# Mutating a nanobody against a Mesorhizobium SET domain-containing protein

Target, the SET domain-containing protein: MVDKIFDRSNTIYVKNSPRKGRGVFANVPFKAGEVIERAPTWGFDDVTAKLLDRTGILEYYFVRCDLPSESPLVGYVVFGFISIVNHSSNPNAQTVWADGNSGAWATIVAIKDIQVDEEITHRYTNISAYPQNIKFVD

Starting nanobody, numbered sequentially: QVQLVETGGGLVQAGGSLRLSCATSGFIVSRYIVGWYRQAPGKERELVASIDRNDITNYADSVKGRFTISRDNAKNTISLEMNSLKPDDTAVYYCNIVDPRLTEPLNWGQGTQVTVSS

Structure prediction before any mutation:
């Protein structure tokens, strides 16, 4: 069976906010359980992560700890709007992973009904544990 | 299955020192940004120290200069050396993954109690 490359559906859009930077917003209503976006990824190992961590991409790539310990992969660049979805402690969506022959896919799924023009948010597990006053020192 | 076992806590007087240790299994410490969190009664858990994949460390302002995080990749352990302890450092201390863009829930160990008497 040949995998299809999914087309973009124009169901979501990006908008700048003066106080929040970019966010992702619904362009159509979503019901709880509906897929918002399914995006391909590029997975990378800890050697590559050491290089990428010296760049701004650290703020955008995703980390997984749901894989077996023998897996060489620790991080994923997600090629979709999922990468710029903002955090909320009370989110309306969640990101789930699927592993297949063509690599990992990230899917963002509504967990509540979402209205048109409502911001789509998900939870980053460690965002609240990363205080604004912690500084990286070279 | 990820498991974390924190040890090394205890009762010390202000100005004293402790060294905490975290034994980990189910993940390879060197592949992640890892760190130490603490939780005082009635407060939310807060990150106090982290060490990244390149051994670059970061500290909360309240502990900077007094605490030192390290890891031993061969033993798959994370350590926190705490000096010049203050009563405000009293908390349960936990280790875990710190990577900011993790979307999976974390498994927490029992933690280790640190009590600093005045």

All structures and binding changes here are computed predictions, unconfirmed by measurement.

## Y32→N, R101→K and T103→V

How do these mutations alter the way the binder recognises the target?

Result: Predicted recognition worsens greatly, and the mutant has no reliable bound structure. In the starting CDR3, R101 hydrogen-bonds to the backbone of target E59, Y60, Y61 and S83, and T103 bonds to target W97. CDR1's Y32 rests on target V63. Lysine cannot spread hydrogen bonds as arginine does, valine has no hydroxyl and asparagine has no ring, so any of them may contribute.

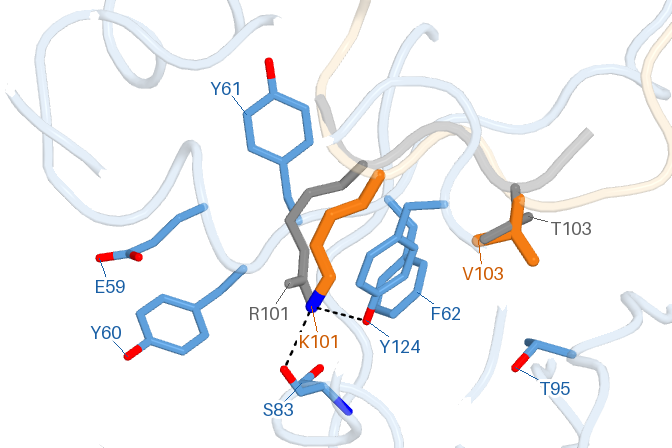
R101→K and T103→V near target E59, Y60, F62 and Y124, with old side chains gray, new ones orange and target residues blue. Here and below, any dashes link polar atoms that lie close in one sampled model; the discussion ignores those that don't recur across predictions.

## S30→T, R53→K and T103→S

Can this mutant out-bind the starting design?

Result: No, it is predicted to fall far short. Originally, CDR2's R53 forms a salt bridge with target D53 and a hydrogen bond with target Y61. Binder T103 lies against target F62 and Y124, while binder S30 only grazes target D46. The mutations conserve charge and hydroxyl groups, so shape may matter, but the mutant cannot be placed well enough to say where.

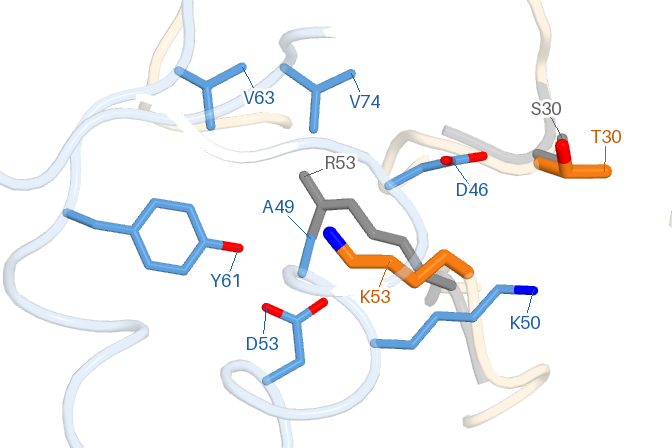
R53→K and S30→T, overlaid on the earlier pose, near target D46, D53 and Y61.

## P100→K, L102→V and L106→P

What is the call on these CDR3 mutations: keep, cut or indifferent?

Result: Keep; predicted binding improves, and all three carry forward. Binder P100 hardly meets the target, whereas K100 forms a salt bridge with target E59 and lies against Y130 and F136. Binder V102 retains target V63, gives up R64 and C65, and shifts its backbone hydrogen bond from T125 to Y124. Binder position 106 trades target T125 for C65 and a hydrogen bond from its backbone to N126. Lysine plausibly suits an acid beside aromatic rings, though no mutant isolates its effect.

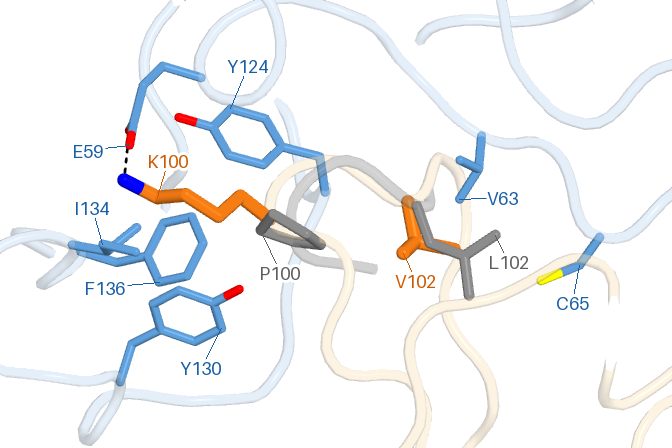
L102→V and P100→K near target E59, V63, Y130 and F136.

## R31→F

Relative to the best design so far, should R31→F raise or lower binding?

Result: It is expected to lower it. In CDR1, R31 hydrogen-bonds to the backbone of target loop residues P68, S69 and S71. Phenylalanine keeps contact with target V74 and adds D46, but cannot donate those bonds, which probably explains the decline.

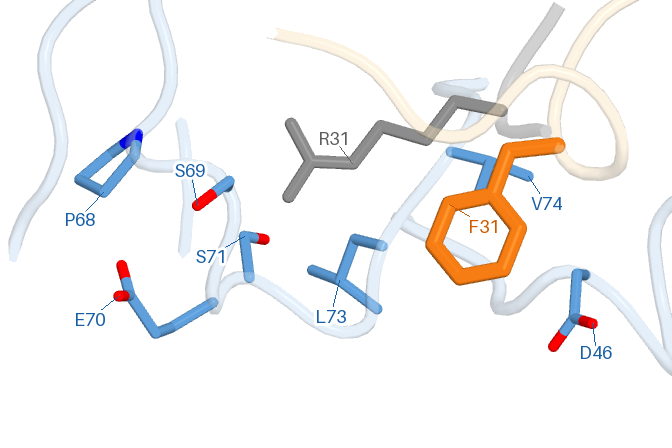
R31→F near target D46, P68, S69, S71 and V74.

## R53→Q

What does R53→Q do to recognition of the target?

Result: Predicted recognition worsens sharply, and no convincing complex emerges. Binder R53 pairs with target D53 and hydrogen-bonds to Y61. Glutamine is polar but shorter and neutral, so this lone mutation suggests that the site needs charge, reach or both.

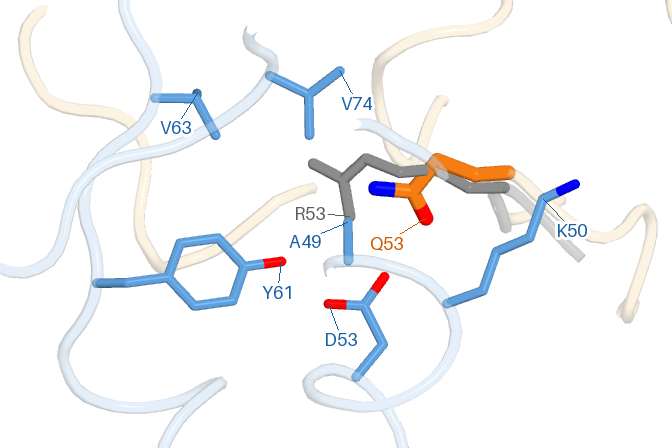
R53→Q, overlaid on the earlier pose, near target D53 and Y61.

## R101→F

Can the R101→F mutant out-bind the best design so far?

Result: No, its modelled binding falls short. Like arginine, the ring sits among target E59, Y60, Y61, F62 and Y124, and the backbone bond to target V63 survives. The hydrogen bonds to the target backbone at E59, Y60 and S83 disappear, suggesting that filling this pocket is not enough.

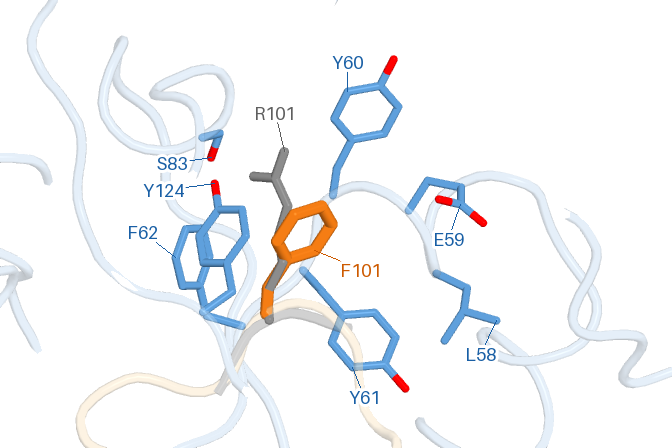
R101→F among target E59, Y60, F62, S83 and Y124.

## R31→L, D99→V and R101→V

Keep, cut or indifferent: which fits this mutant?

Result: Cut; computed binding is far worse. Hydrophobic side chains replace two binder arginines that bond to the target backbone, along with binder D99, which touches target V63. Losing those bonds is a likely cause, but there is no dependable structure to check.

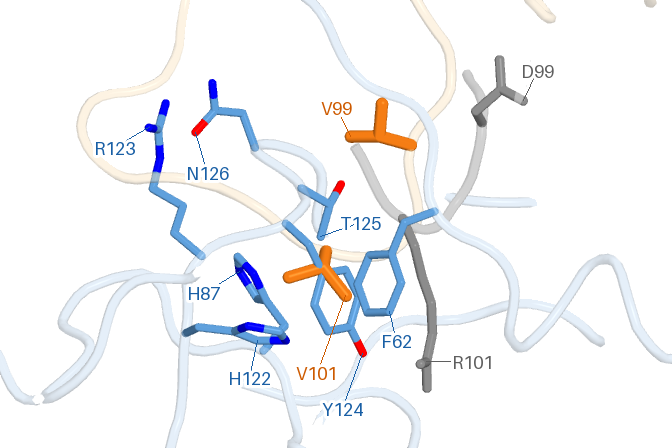
R101→V and D99→V, overlaid on the earlier pose, near target F62, Y124 and N126.

## G26→I, R53→L and P105→E

Would these mutations be expected to raise or lower binding?

Result: Lower it greatly, by prediction, with the binding mode left uncertain. Leucine cannot maintain the salt bridge to target D53. Binder P105, which lies along target R123, Y124 and T125, loses its rigid ring, and binder G26, just brushing target C65, gains bulk. Given R53→Q, losing the arginine could be enough, so the other mutations cannot be judged.

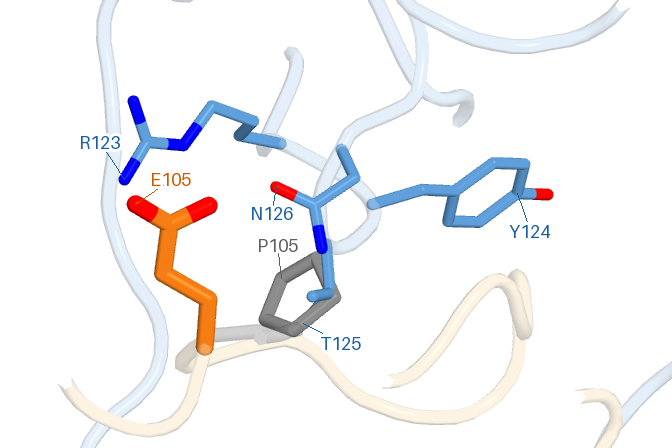
P105→E near target R123, Y124, T125 and N126.

## I56→E

How does I56→E affect recognition?

Result: Predicted recognition is essentially unchanged, so I56 stays. This CDR2 isoleucine scarcely reaches target R54, while glutamate forms a salt bridge with it. The cost of drawing both charges out of water may offset their attraction.

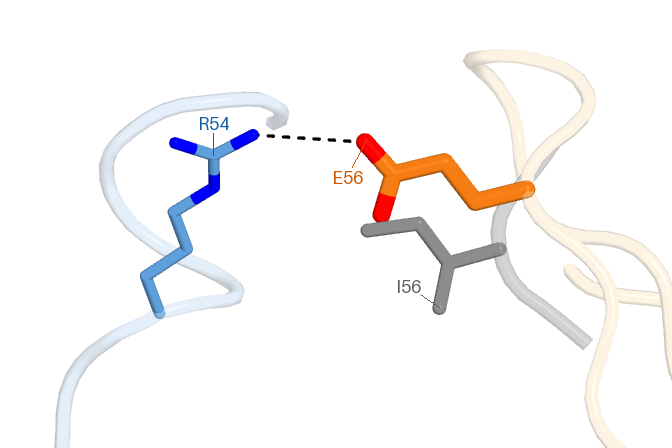
I56→E beside target R54.

## N54→V

Can the N54→V mutant bind better than the best design so far?

Result: No, the prediction is roughly a tie, and valine is not adopted. Both side chains rest against target K50, suggesting that this CDR2 contact does not depend on the amide.

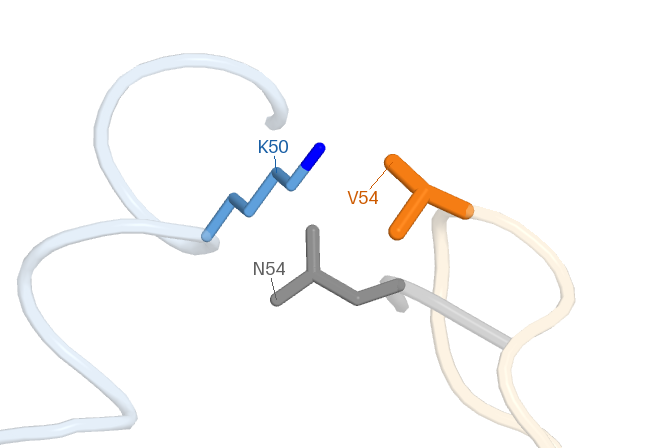
N54→V beside target K50.

## Y32→L, R101→Q and T103→S

Are these mutations to be kept, cut or treated with indifference?

Result: Cut; predicted binding drops steeply. Binder L32 still touches target V63 but loses tyrosine's hydrogen bond to the R64 backbone. Binder Q101 keeps the bond to the target backbone at Y60 and loses those at E59 and S83. Binder S103 loses target F62 and T95 and the hydrogen bond to W97. The losses probably add up, though their shares are unknown.

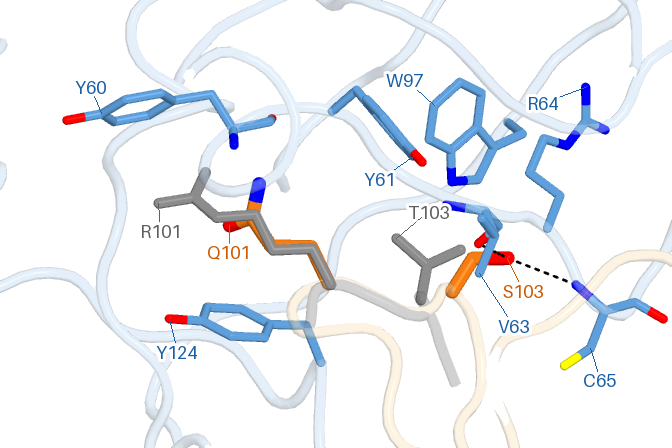
R101→Q and T103→S near target Y60, V63, W97 and Y124.

## E104→N

Is E104→N likely to raise or lower binding?

Result: Neither; expected binding is about the same, and E104 stays. This CDR3 glutamate hydrogen-bonds to target Q94 and pairs with R123, whereas asparagine merely skims target C65. Those polar contacts apparently bring little net benefit.

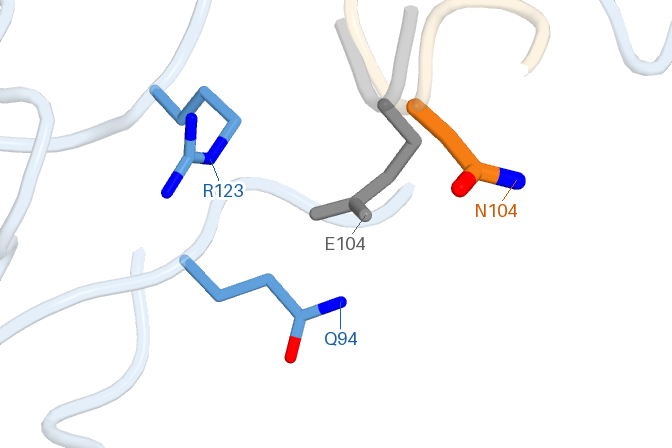
E104→N near target Q94 and R123.

## N54→S

How does N54→S change the binder's recognition of the target?

Result: Predicted recognition improves, and S54 carries forward. Asparagine leans on target K50, which the smaller serine hardly reaches. Elsewhere, binder N58 gains contact with target I134, while binder R101 loses its packing against target E59 and its bond to the Y60 backbone. These contacts do not clearly explain the gain.

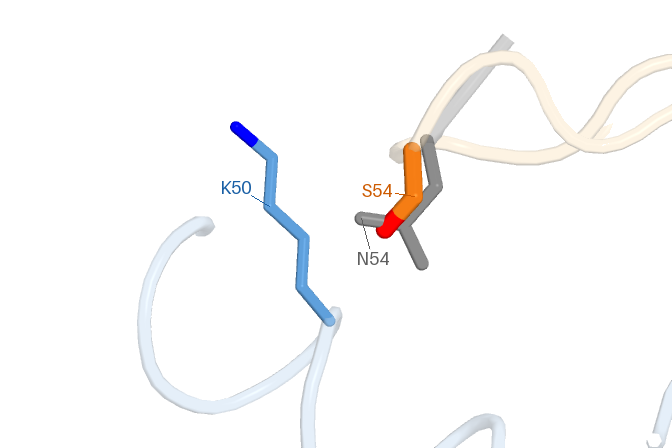
N54→S beside target K50.

## R101→Y

Can the R101→Y mutant out-bind the best design so far, now carrying S54?

Result: No, it is predicted to bind less well. Tyrosine preserves the hydrogen bond to the backbone of target E59, but loses the one to S83 and the contact with Y61. A single hydroxyl seems a poor substitute for arginine's charged, branched tip.

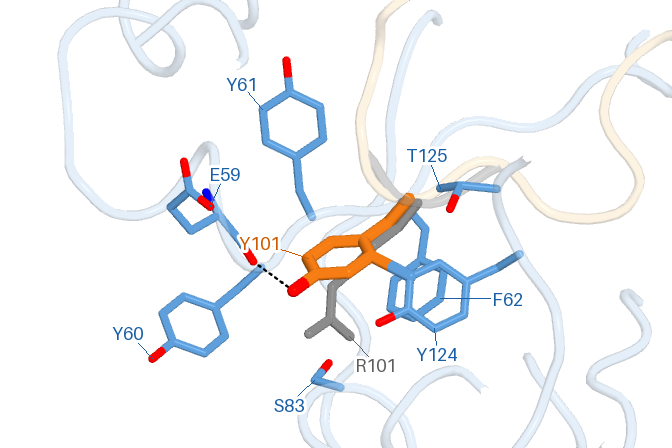
R101→Y among target E59, Y61, S83 and Y124.

## S50→N

What is the call on S50→N: keep, cut or indifferent?

Result: Indifferent; computed binding is about flat, and S50 stays. This CDR2 serine only brushes target I134 and F136, and asparagine meets I134 and K135 just as lightly, which may be why little changes.

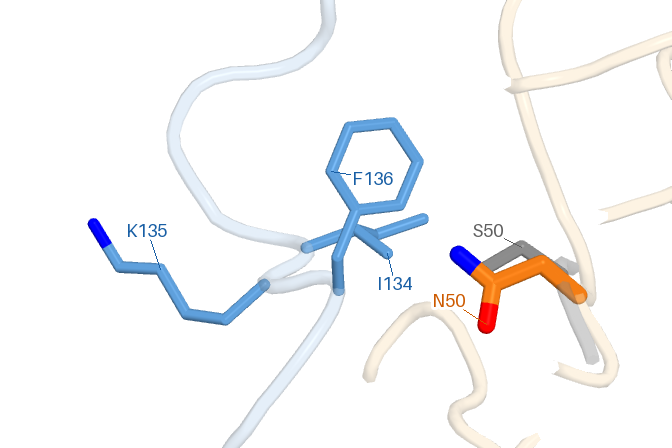
S50→N near target I134, K135 and F136.

## The design with N54→S, P100→K, L102→V and L106→P

The best design overall: QVQLVETGGGLVQAGGSLRLSCATSGFIVSRYIVGWYRQAPGKERELVASIDRSDITNYADSVKGRFTISRDNAKNTISLEMNSLKPDDTAVYYCNIVDKRVTEPPNWGQGTQVTVSS

It is predicted to bind far better than the start, with moderate confidence in the modelled interface.

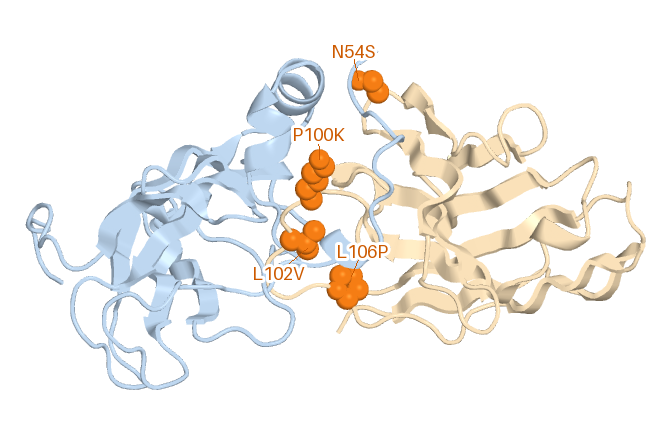
The final complex, with the target pale blue, the binder pale orange and the mutated side chains as orange spheres.

## What this target wants from a binder

The predictions favor arginine at three binder positions. R53 pairs with target D53 and bonds to Y61, and replacing it is the most damaging single mutation. R31 bonds to the backbone of the target loop from L67 to S71. R101 sits among the target's aromatic rings and bonds to the backbone of E59 and S83.

They also favor a serine at binder position 54 and, as a set, K100, V102 and P106, with the lysine facing target E59. Binder Y32 and T103 seem prudent to retain, although they are only ever mutated alongside a key arginine. Binder positions 50, 56 and 104 tolerate the mutations tried.

The predictions argue against trading the arginines for neutral side chains, even rings that fit the space. They also caution against counting on every salt bridge: gaining one to target R54 or losing one to target R123 leaves modelled binding about the same.